# Designing a minibinder for a Listeria helix-turn-helix protein

The target is a helix-turn-helix type 11 domain-containing protein from Listeria.

Target sequence: MEEKTITELAKELGVSRQAIYKRVNQLPTTLSPKKVDGVYKLNVDAIRFIKNSVNQIDNESDNQVDTEVDRLSQQIQDLKEDKIQLNEQLKTKDKQLETMQKLVDQQQQLLLKEQQKKSIILRRSKK

Starting binder: SKKKKKILLKIFEELISEDKEQLQQLKMQLRKIQRTKRNNEKLSGKSPPNKPVSKPLLQIFEDQIQESEEEIKKIEKKIEKAEEELKKSKKSS

Predicted structure:
Amino acid sequence: MEEKTITELAKELGVSRQAIYKRVNQLPTTLSPKKVDGVYKLNVDAIRFIKNSVNQIDNESDNQVDTEVDRLSQQIQDLKEDKIQLNEQLKTKDKQLETMQKLVDQQQQLLLKEQQKKSIILRRSKK
Amino acid sequence: SKKKKKILLKIFEELISEDKEQLQQLKMQLRKIQRTKRNNEKLSGKSPPNKPVSKPLLQIFEDQIQESEEEIKKIEKKIEKAEEELKKSKKSS
């Protein structure tokens, strides 16, 4: 490998010069471009580092899709669990309402029976 | 796995719709509980002798109403968050 300008490396890798500049800014200080004959050039180690970084961007894009799929799968599972809990709550609330109405009906029947007893007693005492 | 992402997005959207339907059912149950409480309050005012319908019984209806209102708010927030995540996932594809 030979030293290359940023423009030469961008052309070789098929990427924009801006993409190369971004990677150059991430280089350790020891790998920074050096001015040779009035032109800044990247040494062999810097070029190797940048080539590995560009390859990781391609793998990173595939990994982002897989990460998004995993995230969606977890959210789907969470919604399924919420649905099960919602169904159980609906059934429980229906049973509770039924029970509460039966208790009210029983109380009302007891009050009616007490009312009937008082009416009979009052009739007998008056005569 | 672009095809797999598309399938999961469709499933996610359908589950959100199902949660919205269940939320409507919970809201209908809340209305039923509220109506039952009101009907029993009216009977308390018309019940001779001068014994109203049990206040503890009416308090149980009120506790159930409060519990259902809290659960409805919780579910509404979860659906809102799920809809935001659906928008983000569609935008990135």
């Amino acid at each position: 490998m030979e030293e290359k300008t940023i423009t030469e490396l961008a052309k070789e890798l098929g990427v924009s010069r801006q993409a190369i500049y971004k990677r150059v800014n991430q280089l350790p200080t020891t790998l920074s471009p050096k001015k040779v004959d009035g032109v800044y050039k990247l040494n062999v180690d810097a070029i190797r580092f940048i080539k590995n970084s560009v390859n990781q961007i391609d793998n990173e894009s595939d990994n982002q899709v897989d990460t998004e799929v995993d995230r969606l799968s977890q959210q789907i599972q969470d919604l399924k669990e919420d649905k099960i809990q919602l169904n159980e709550q609906l059934k429980t609330k229906d049973k509770q309402l039924e029970t509460m109405q039966k208790l009210v009906d029983q109380q009302q029947q007891l009050l009616l029976k007490e009312q009937q007893k008082k009416s009979i007693i009052l009739r007998r005492s008056k005569k | 796995s672009k095809k797999k992402k598309k399938i999961l997005l469709k499933i996610f959207e359908e589950l959100i719709s199902e949660d919205k339907e269940q939320l409507q059912q919970l809201k209908m149950q809340l209305r039923k509980i509220q109506r039952t409480k009101r009907n029993n309050e009216k009977l308390s005012g018309k019940s001779p002798p001068n014994k109203p319908v049990s206040k503890p019984l009416l308090q149980i209806f009120e506790d159930q109403i409060q519990e259902s209102e809290e659960e409805i708010k919780k579910i509404e927030k979860k659906i809102e968050k799920a809809e935001e995540e659906l928008k983000k996932s569609k935008k990135s594809s």

All structures and binding outcomes here are computed predictions, not experimental measurements.

## Design 1

Q: The binder's second helix takes two replacements: isoleucine 75 to tryptophan and serine 92 to lysine. Ile75 packs against target Leu86, and Ser92 hydrogen-bonds to target Glu68. How does the predicted interaction change?

A: It is enhanced, and this design becomes the parent, the best so far. Trp75 spans target Asp82, Gln85, Leu86 and Gln89, hydrogen-bonding to the last. Lys92 forms a salt bridge with target Glu68, though near the like-charged Arg71. Either replacement could be responsible.

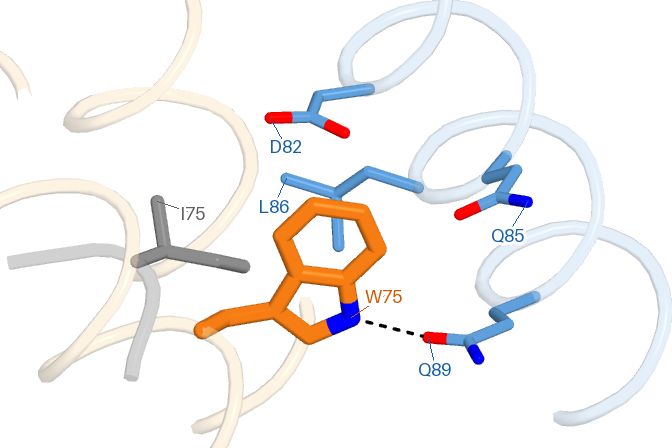
Isoleucine 75 to tryptophan beside target Asp82, Gln85, Leu86 and Gln89, with the old side chain gray, the new orange and target residues blue. Each close-up shows one of several predicted models, with close polar atoms joined by dashes; the text follows the consensus of the predictions, so the two can differ.

## Design 2

Q: Binder Ala82, in the second helix, rests on target Leu79. Which way does predicted binding move with alanine 82 to proline?

A: Upward, giving a new parent. Pro82 still touches target Leu79, but the binder shifts and its Leu15 and Asp19 meet target Lys83. Proline usually strains helices, so the gain may come from this repositioning.

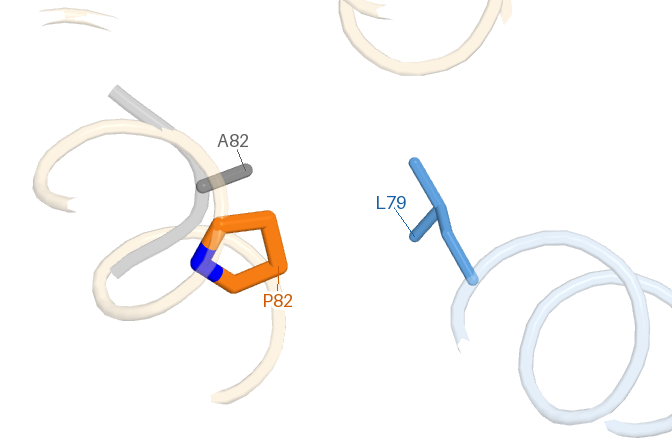
Alanine 82 to proline near target Leu79, with the old binder overlaid on the new pose.

## Design 3

Q: Binder Leu30, in the first helix, only grazes target Leu97. Is leucine 30 to alanine a predicted improvement?

A: No, it is a large step backward, with no reliable bound arrangement. So light a contact hardly explains this; the leucine may support the binder's own fold.

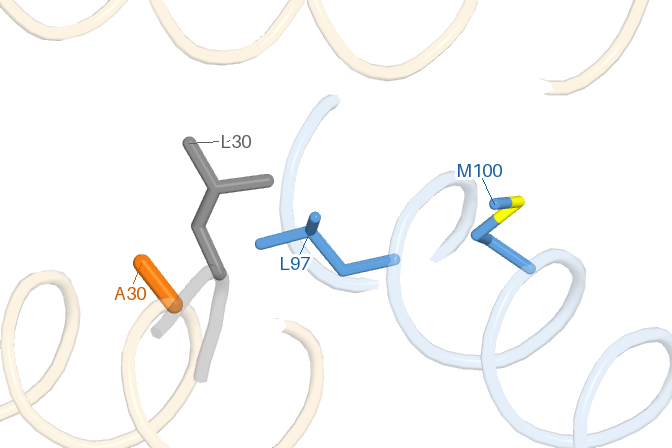
Leucine 30 to alanine near target Leu97 and Met100.

## Design 4

Q: Binder Leu43, late in the first helix, packs against target Leu111 and Leu112. How does leucine 43 to lysine alter the modelled interaction?

A: It is greatly diminished. Lys43 merely brushes target Gln108, probably because a charged side chain is a poor partner for the two leucines.

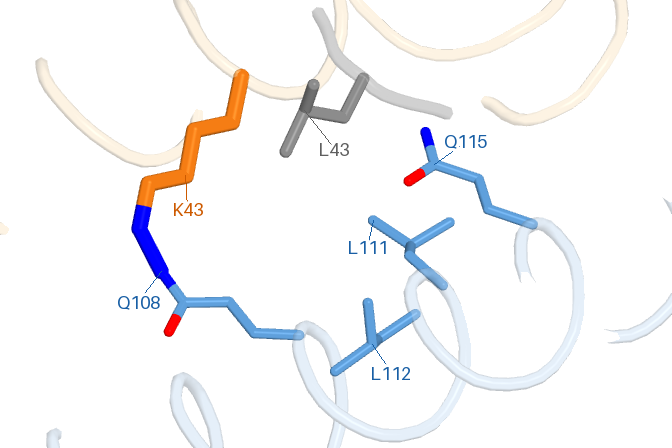
Leucine 43 to lysine near target Gln108, Leu111 and Leu112.

## Design 5

Q: At the same contact with target Leu111 and Leu112, which direction does predicted binding take with binder leucine 43 to phenylalanine?

A: Sharply downward, and the model cannot place the binder with confidence. Hydrophobicity alone seems insufficient; leucine's size and shape probably matter too.

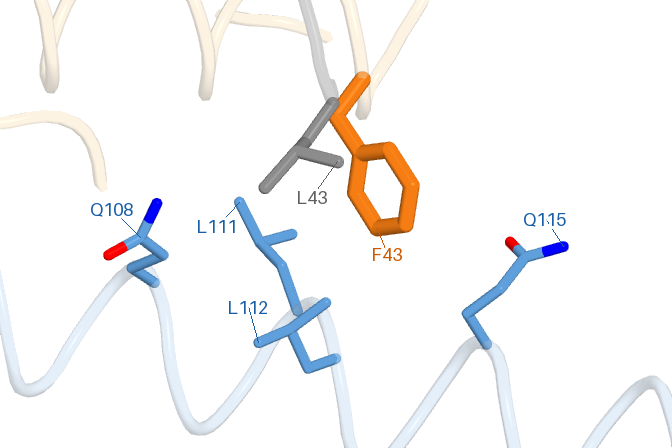
Leucine 43 to phenylalanine near target Gln108, Leu111 and Leu112.

## Design 6

Q: The binder's loop residue Ser47 grazes target Lys118, while Trp75 now lies along target Leu86, Gln89, Leu90 and Lys93. Do serine 47 to glutamate and tryptophan 75 to histidine improve on the parent?

A: No, predicted binding is far worse. Glu47 finds no lasting partner, and His75 packs only against target Leu79. Losing the broad ring is a plausible cause, though the replacements are not separated.

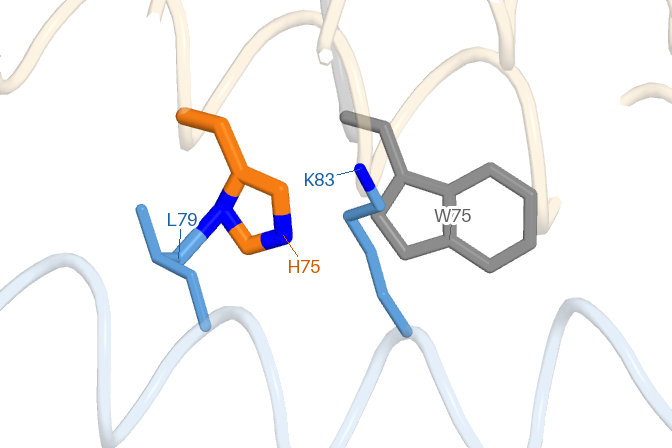
Tryptophan 75 to histidine near target Leu79 and Lys83, with the old binder overlaid on the new pose.

## Design 7

Q: Binder Asn40, in the first helix, hydrogen-bonds to target Gln107 and the Val104 backbone. Binder Phe61, in the second, packs against target Leu103 and Val104. What do asparagine 40 to isoleucine and phenylalanine 61 to leucine do?

A: The predicted interaction is greatly diminished. The binder shifts, leaving Ile40 on target Val104 and Leu61 on target Met100, and its Asp19 loses a salt bridge to target Lys83. The smaller side chain at 61 may contribute, but neither replacement is isolated.

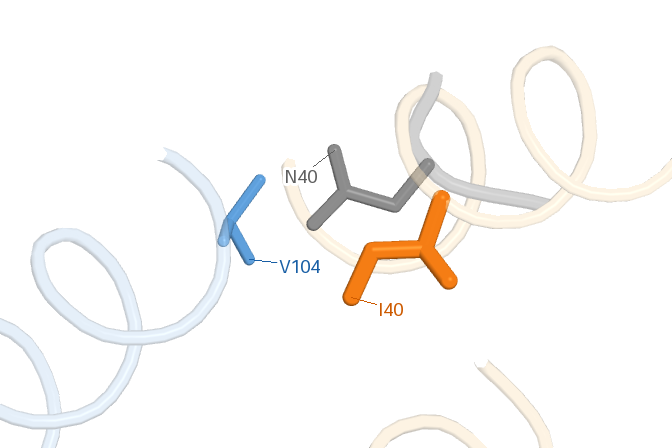
Asparagine 40 to isoleucine near target Val104, with the old binder overlaid on the new pose.

## Design 8

Q: Binder Asp19, in the first helix, touches target Leu86 and forms a salt bridge with target Lys83. Which way does aspartate 19 to phenylalanine move predicted binding?

A: Upward, and this becomes the parent. The binder resettles with Phe19 against target Leu79, Asp82, Lys83 and Leu86. Covering the leucines apparently outweighs the lost salt bridge.

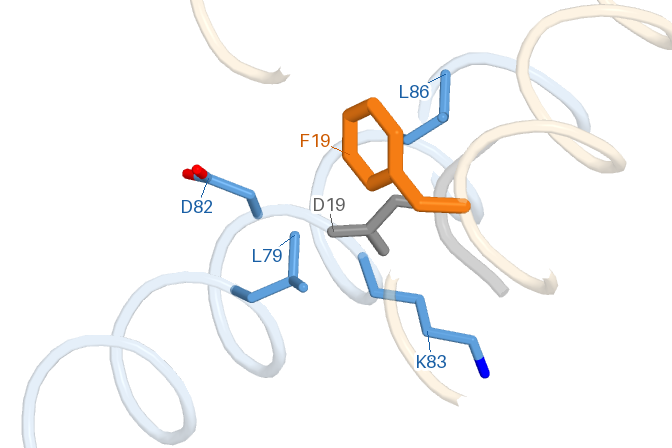
Aspartate 19 to phenylalanine among target Leu79, Asp82, Lys83 and Leu86, with the old binder overlaid on the new pose.

## Design 9

Q: The binder's terminal Ser1 skims target Val65, Asp66 and Val69, and its first-helix Leu23 skims target Leu86. Are serine 1 to phenylalanine and leucine 23 to alanine a predicted improvement?

A: No, they are a major setback. Phe1 makes no stable contact, Ala23 still skims target Leu86, and binder Lys92 loses its salt bridge. These small changes do not explain the drop.

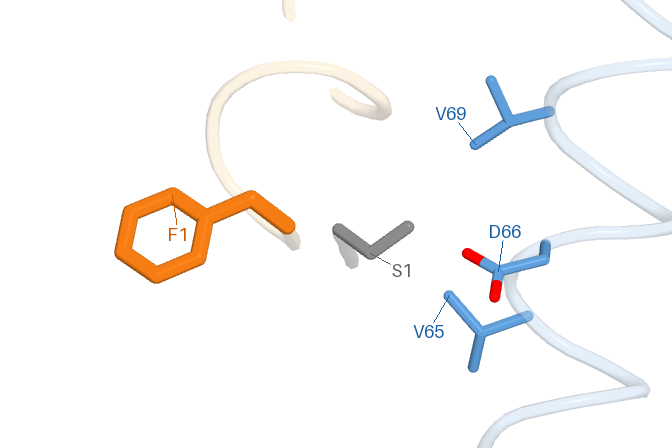
Serine 1 to phenylalanine near target Val65, Asp66 and Val69.

## Design 10

Q: In the current parent, binder Asn40 packs against target Val104. How does asparagine 40 to histidine alter the predicted interaction?

A: It is essentially unaltered, so the parent stays. His40 keeps the same contact, suggesting room for a ring but no reward for this one.

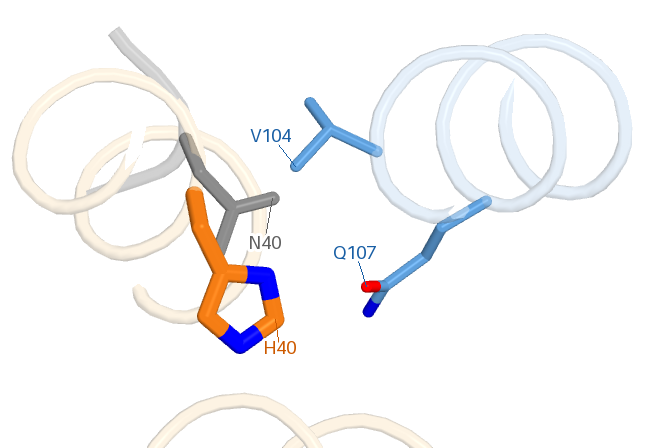
Asparagine 40 to histidine near target Val104 and Gln107.

## Design 11

Q: Binder Leu15, in the first helix, sits against target Ile76, Leu79 and Lys80. Which way does predicted binding go with leucine 15 to methionine?

A: Neither way appreciably, and the parent is retained. Met15 reaches the same residues, as might be expected of a similarly sized hydrophobic chain.

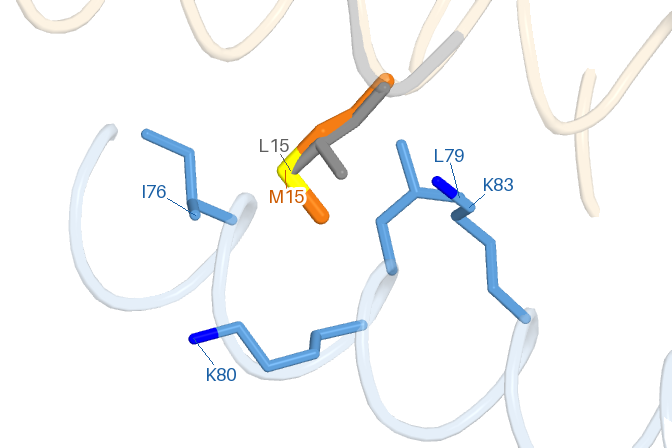
Leucine 15 to methionine near target Ile76, Leu79, Lys80 and Lys83.

## Design 12

Q: Binder Lys92 forms a salt bridge with target Glu68. Is the reversion of lysine 92 to serine a predicted improvement?

A: No, it is on par, and lysine stays. Ser92 hardly reaches target Glu68, so this bridge at the helix end seems dispensable. That points to Trp75 as the source of the gain in design 1.

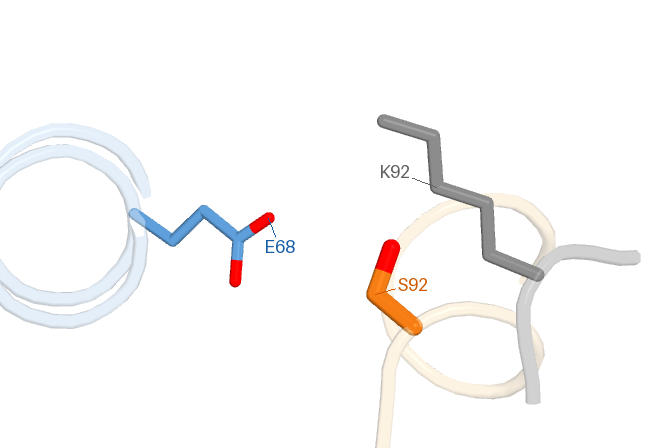
Lysine 92 to serine near target Glu68.

## Design 13

Q: Binder Phe19 covers target Leu79, Asp82, Lys83 and Leu86. How does phenylalanine 19 to isoleucine affect the modelled interaction?

A: It is about the same, and phenylalanine stays. Ile19 keeps target Leu79 and Lys83, suggesting that this position needs hydrophobic bulk but not necessarily a ring.

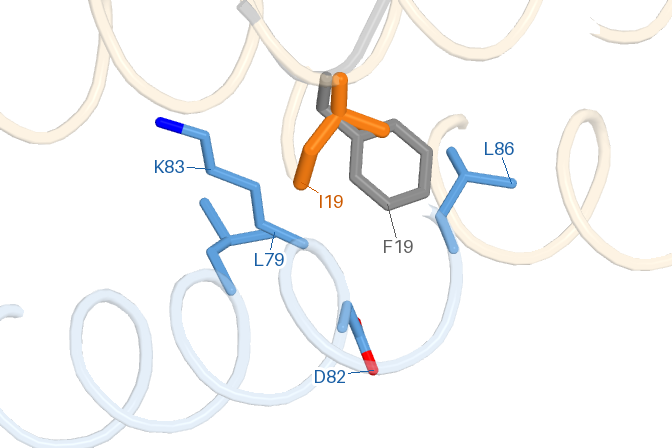
Phenylalanine 19 to isoleucine near target Leu79, Asp82, Lys83 and Leu86.

## Design 14

Q: Binder Trp75 spans target Asp82, Gln85, Leu86 and Gln89, with a hydrogen bond to Gln89. Which way does tryptophan 75 to valine move predicted binding?

A: Steeply downward. Val75 reaches only target Leu86, and binder Glu71 also loses its contacts. Tryptophan's broad surface and hydrogen-bond donor probably suit this partly polar patch better.

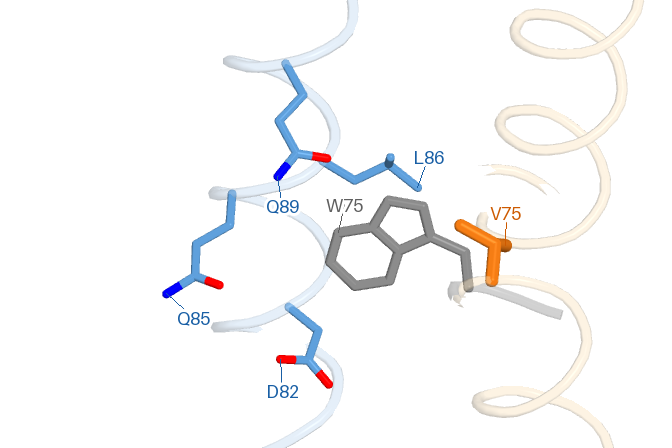
Tryptophan 75 to valine near target Asp82, Gln85, Leu86 and Gln89.

## Design 15

Q: Binder Leu8, in the first helix, packs against target Leu72 and Ile76; binder Glu85, in the second, against target Gln75. Do leucine 8 to phenylalanine and glutamate 85 to tyrosine improve predicted binding?

A: No, it is far worse, and no dependable complex emerges. Either larger ring could crowd the target helix.

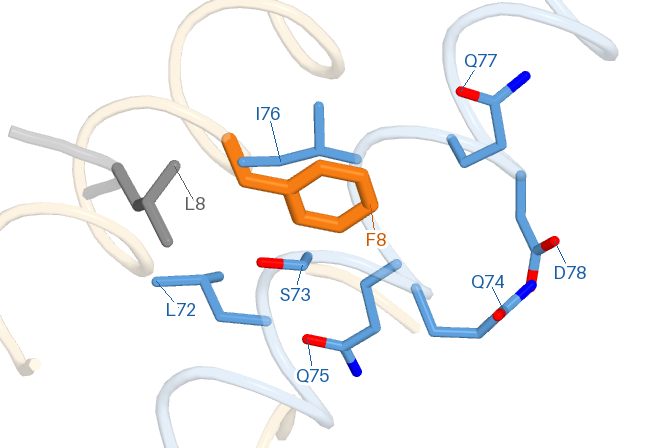
Leucine 8 to phenylalanine near target Leu72 and Ile76, with the variant overlaid on the parent's pose.

## Design 16

Q: Binder Glu71, in the second helix, touches target Gln89 and pairs with target Lys93, while Trp75 covers the patch around target Leu86. What do glutamate 71 to methionine and tryptophan 75 to valine do?

A: The predicted interaction is much diminished. Met71 keeps target Gln89 but cannot form the salt bridge, and Val75 touches only target Leu86. Valine alone causes a large drop in design 14, so methionine's own effect is unclear.

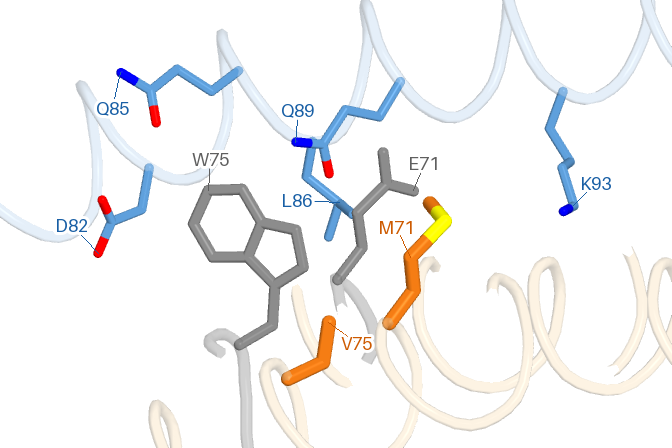
Tryptophan 75 to valine and glutamate 71 to methionine near target Leu86, Gln89 and Lys93.

## Design 17

Q: Binder Phe61 packs against target Met100 and Val104. Which direction does predicted binding take with phenylalanine 61 to lysine?

A: Downward. Lys61 holds no consistent contact and the binder shifts, probably because a charged chain cannot replace the ring on this hydrophobic patch.

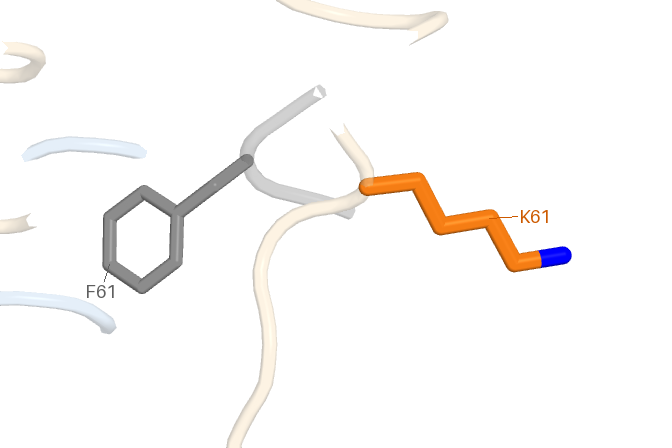
Phenylalanine 61 to lysine, with the old binder overlaid on the new pose and no target residue close enough to draw.

## Design 18

Q: In the binder's first helix, Thr36 lightly touches target Leu97, Gln101 and Val104, and Asn40 packs against target Val104. Are threonine 36 to leucine and asparagine 40 to isoleucine a predicted improvement?

A: Yes, and they make the new parent. Leu36 packs against target Met100, Gln101 and Val104, and Ile40 against target Val104 and Gln107. The pair probably covers this hydrophobic stretch better, though credit cannot be divided. Ile40's presence here also makes Leu61 the likelier problem in design 7.

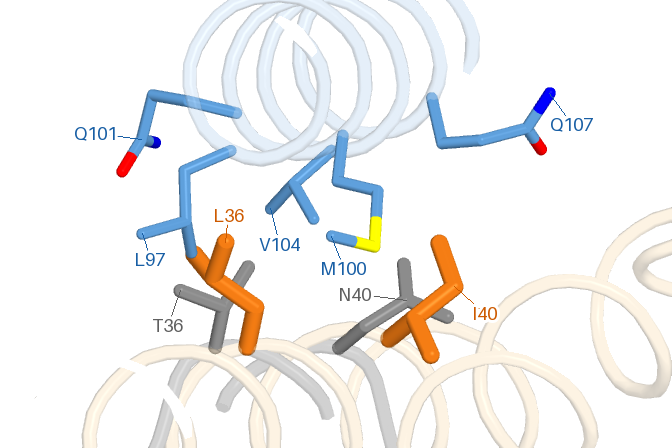
Threonine 36 to leucine and asparagine 40 to isoleucine near target Met100, Gln101, Val104 and Gln107.

## Design 19

Q: The binder's first-helix Asn39 grazes target Val104, and its loop residue Ser54 has no regular partner. How do asparagine 39 to arginine and serine 54 to alanine alter the predicted interaction?

A: It is practically unaltered, so the parent stays. Arg39 packs against target Val104, forms a salt bridge with Asp105 and hydrogen-bonds to Gln108; Ala54 brushes target Gln107. The new polar bonds may only repay the cost of displacing water, and binder Lys51 loses contact with target Glu114.

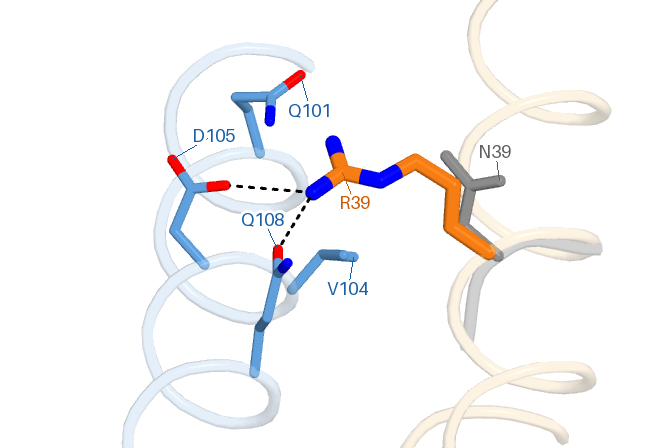
Asparagine 39 to arginine near target Gln101, Val104, Asp105 and Gln108.

## What the predictions favor

Design 18 is the best overall, with a confidently modelled interface and far better predicted binding than the start. It carries Phe19, Leu36, Ile40, Trp75, Pro82 and Lys92.

Final binder: SKKKKKILLKIFEELISEFKEQLQQLKMQLRKIQRLKRNIEKLSGKSPPNKPVSKPLLQIFEDQIQESEEEIKKWEKKIEKPEEELKKSKKKS

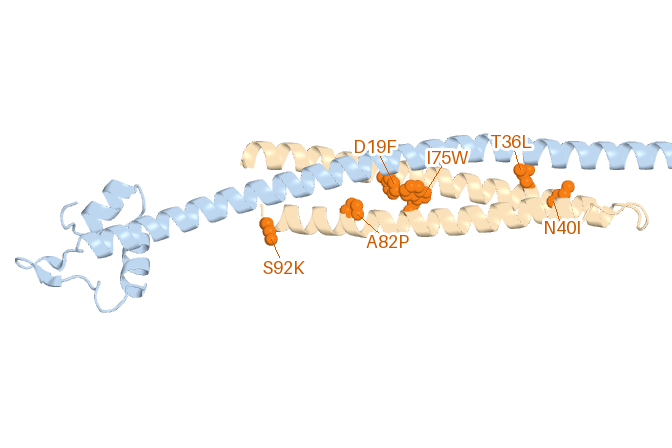
The final complex, with the target pale blue, the binder pale orange and side chains that differ from the start as orange spheres.

The predictions favor two binder helices covering a long hydrophobic stripe on the target. Binder Leu8, Phe12 and leucine or methionine at 15 cover target Leu72, Ile76 and Leu79. Position 19 suits phenylalanine or isoleucine, and 75 suits tryptophan, which reaches both target Leu86 and its polar neighbors. Around target Met100 and Val104, the favored binder residues are Phe61 and the Leu36 and Ile40 pair. Binder Leu30, Leu43 and Pro82 are worth keeping, although the proline's benefit may be specific to this fold.

The predictions disfavor lysine at binder positions 43 and 61, phenylalanine at 43, and smaller side chains at 30 and 75. Added salt bridges from positions 39 and 92 bring no evident gain; well-fitted hydrophobic packing appears to matter more.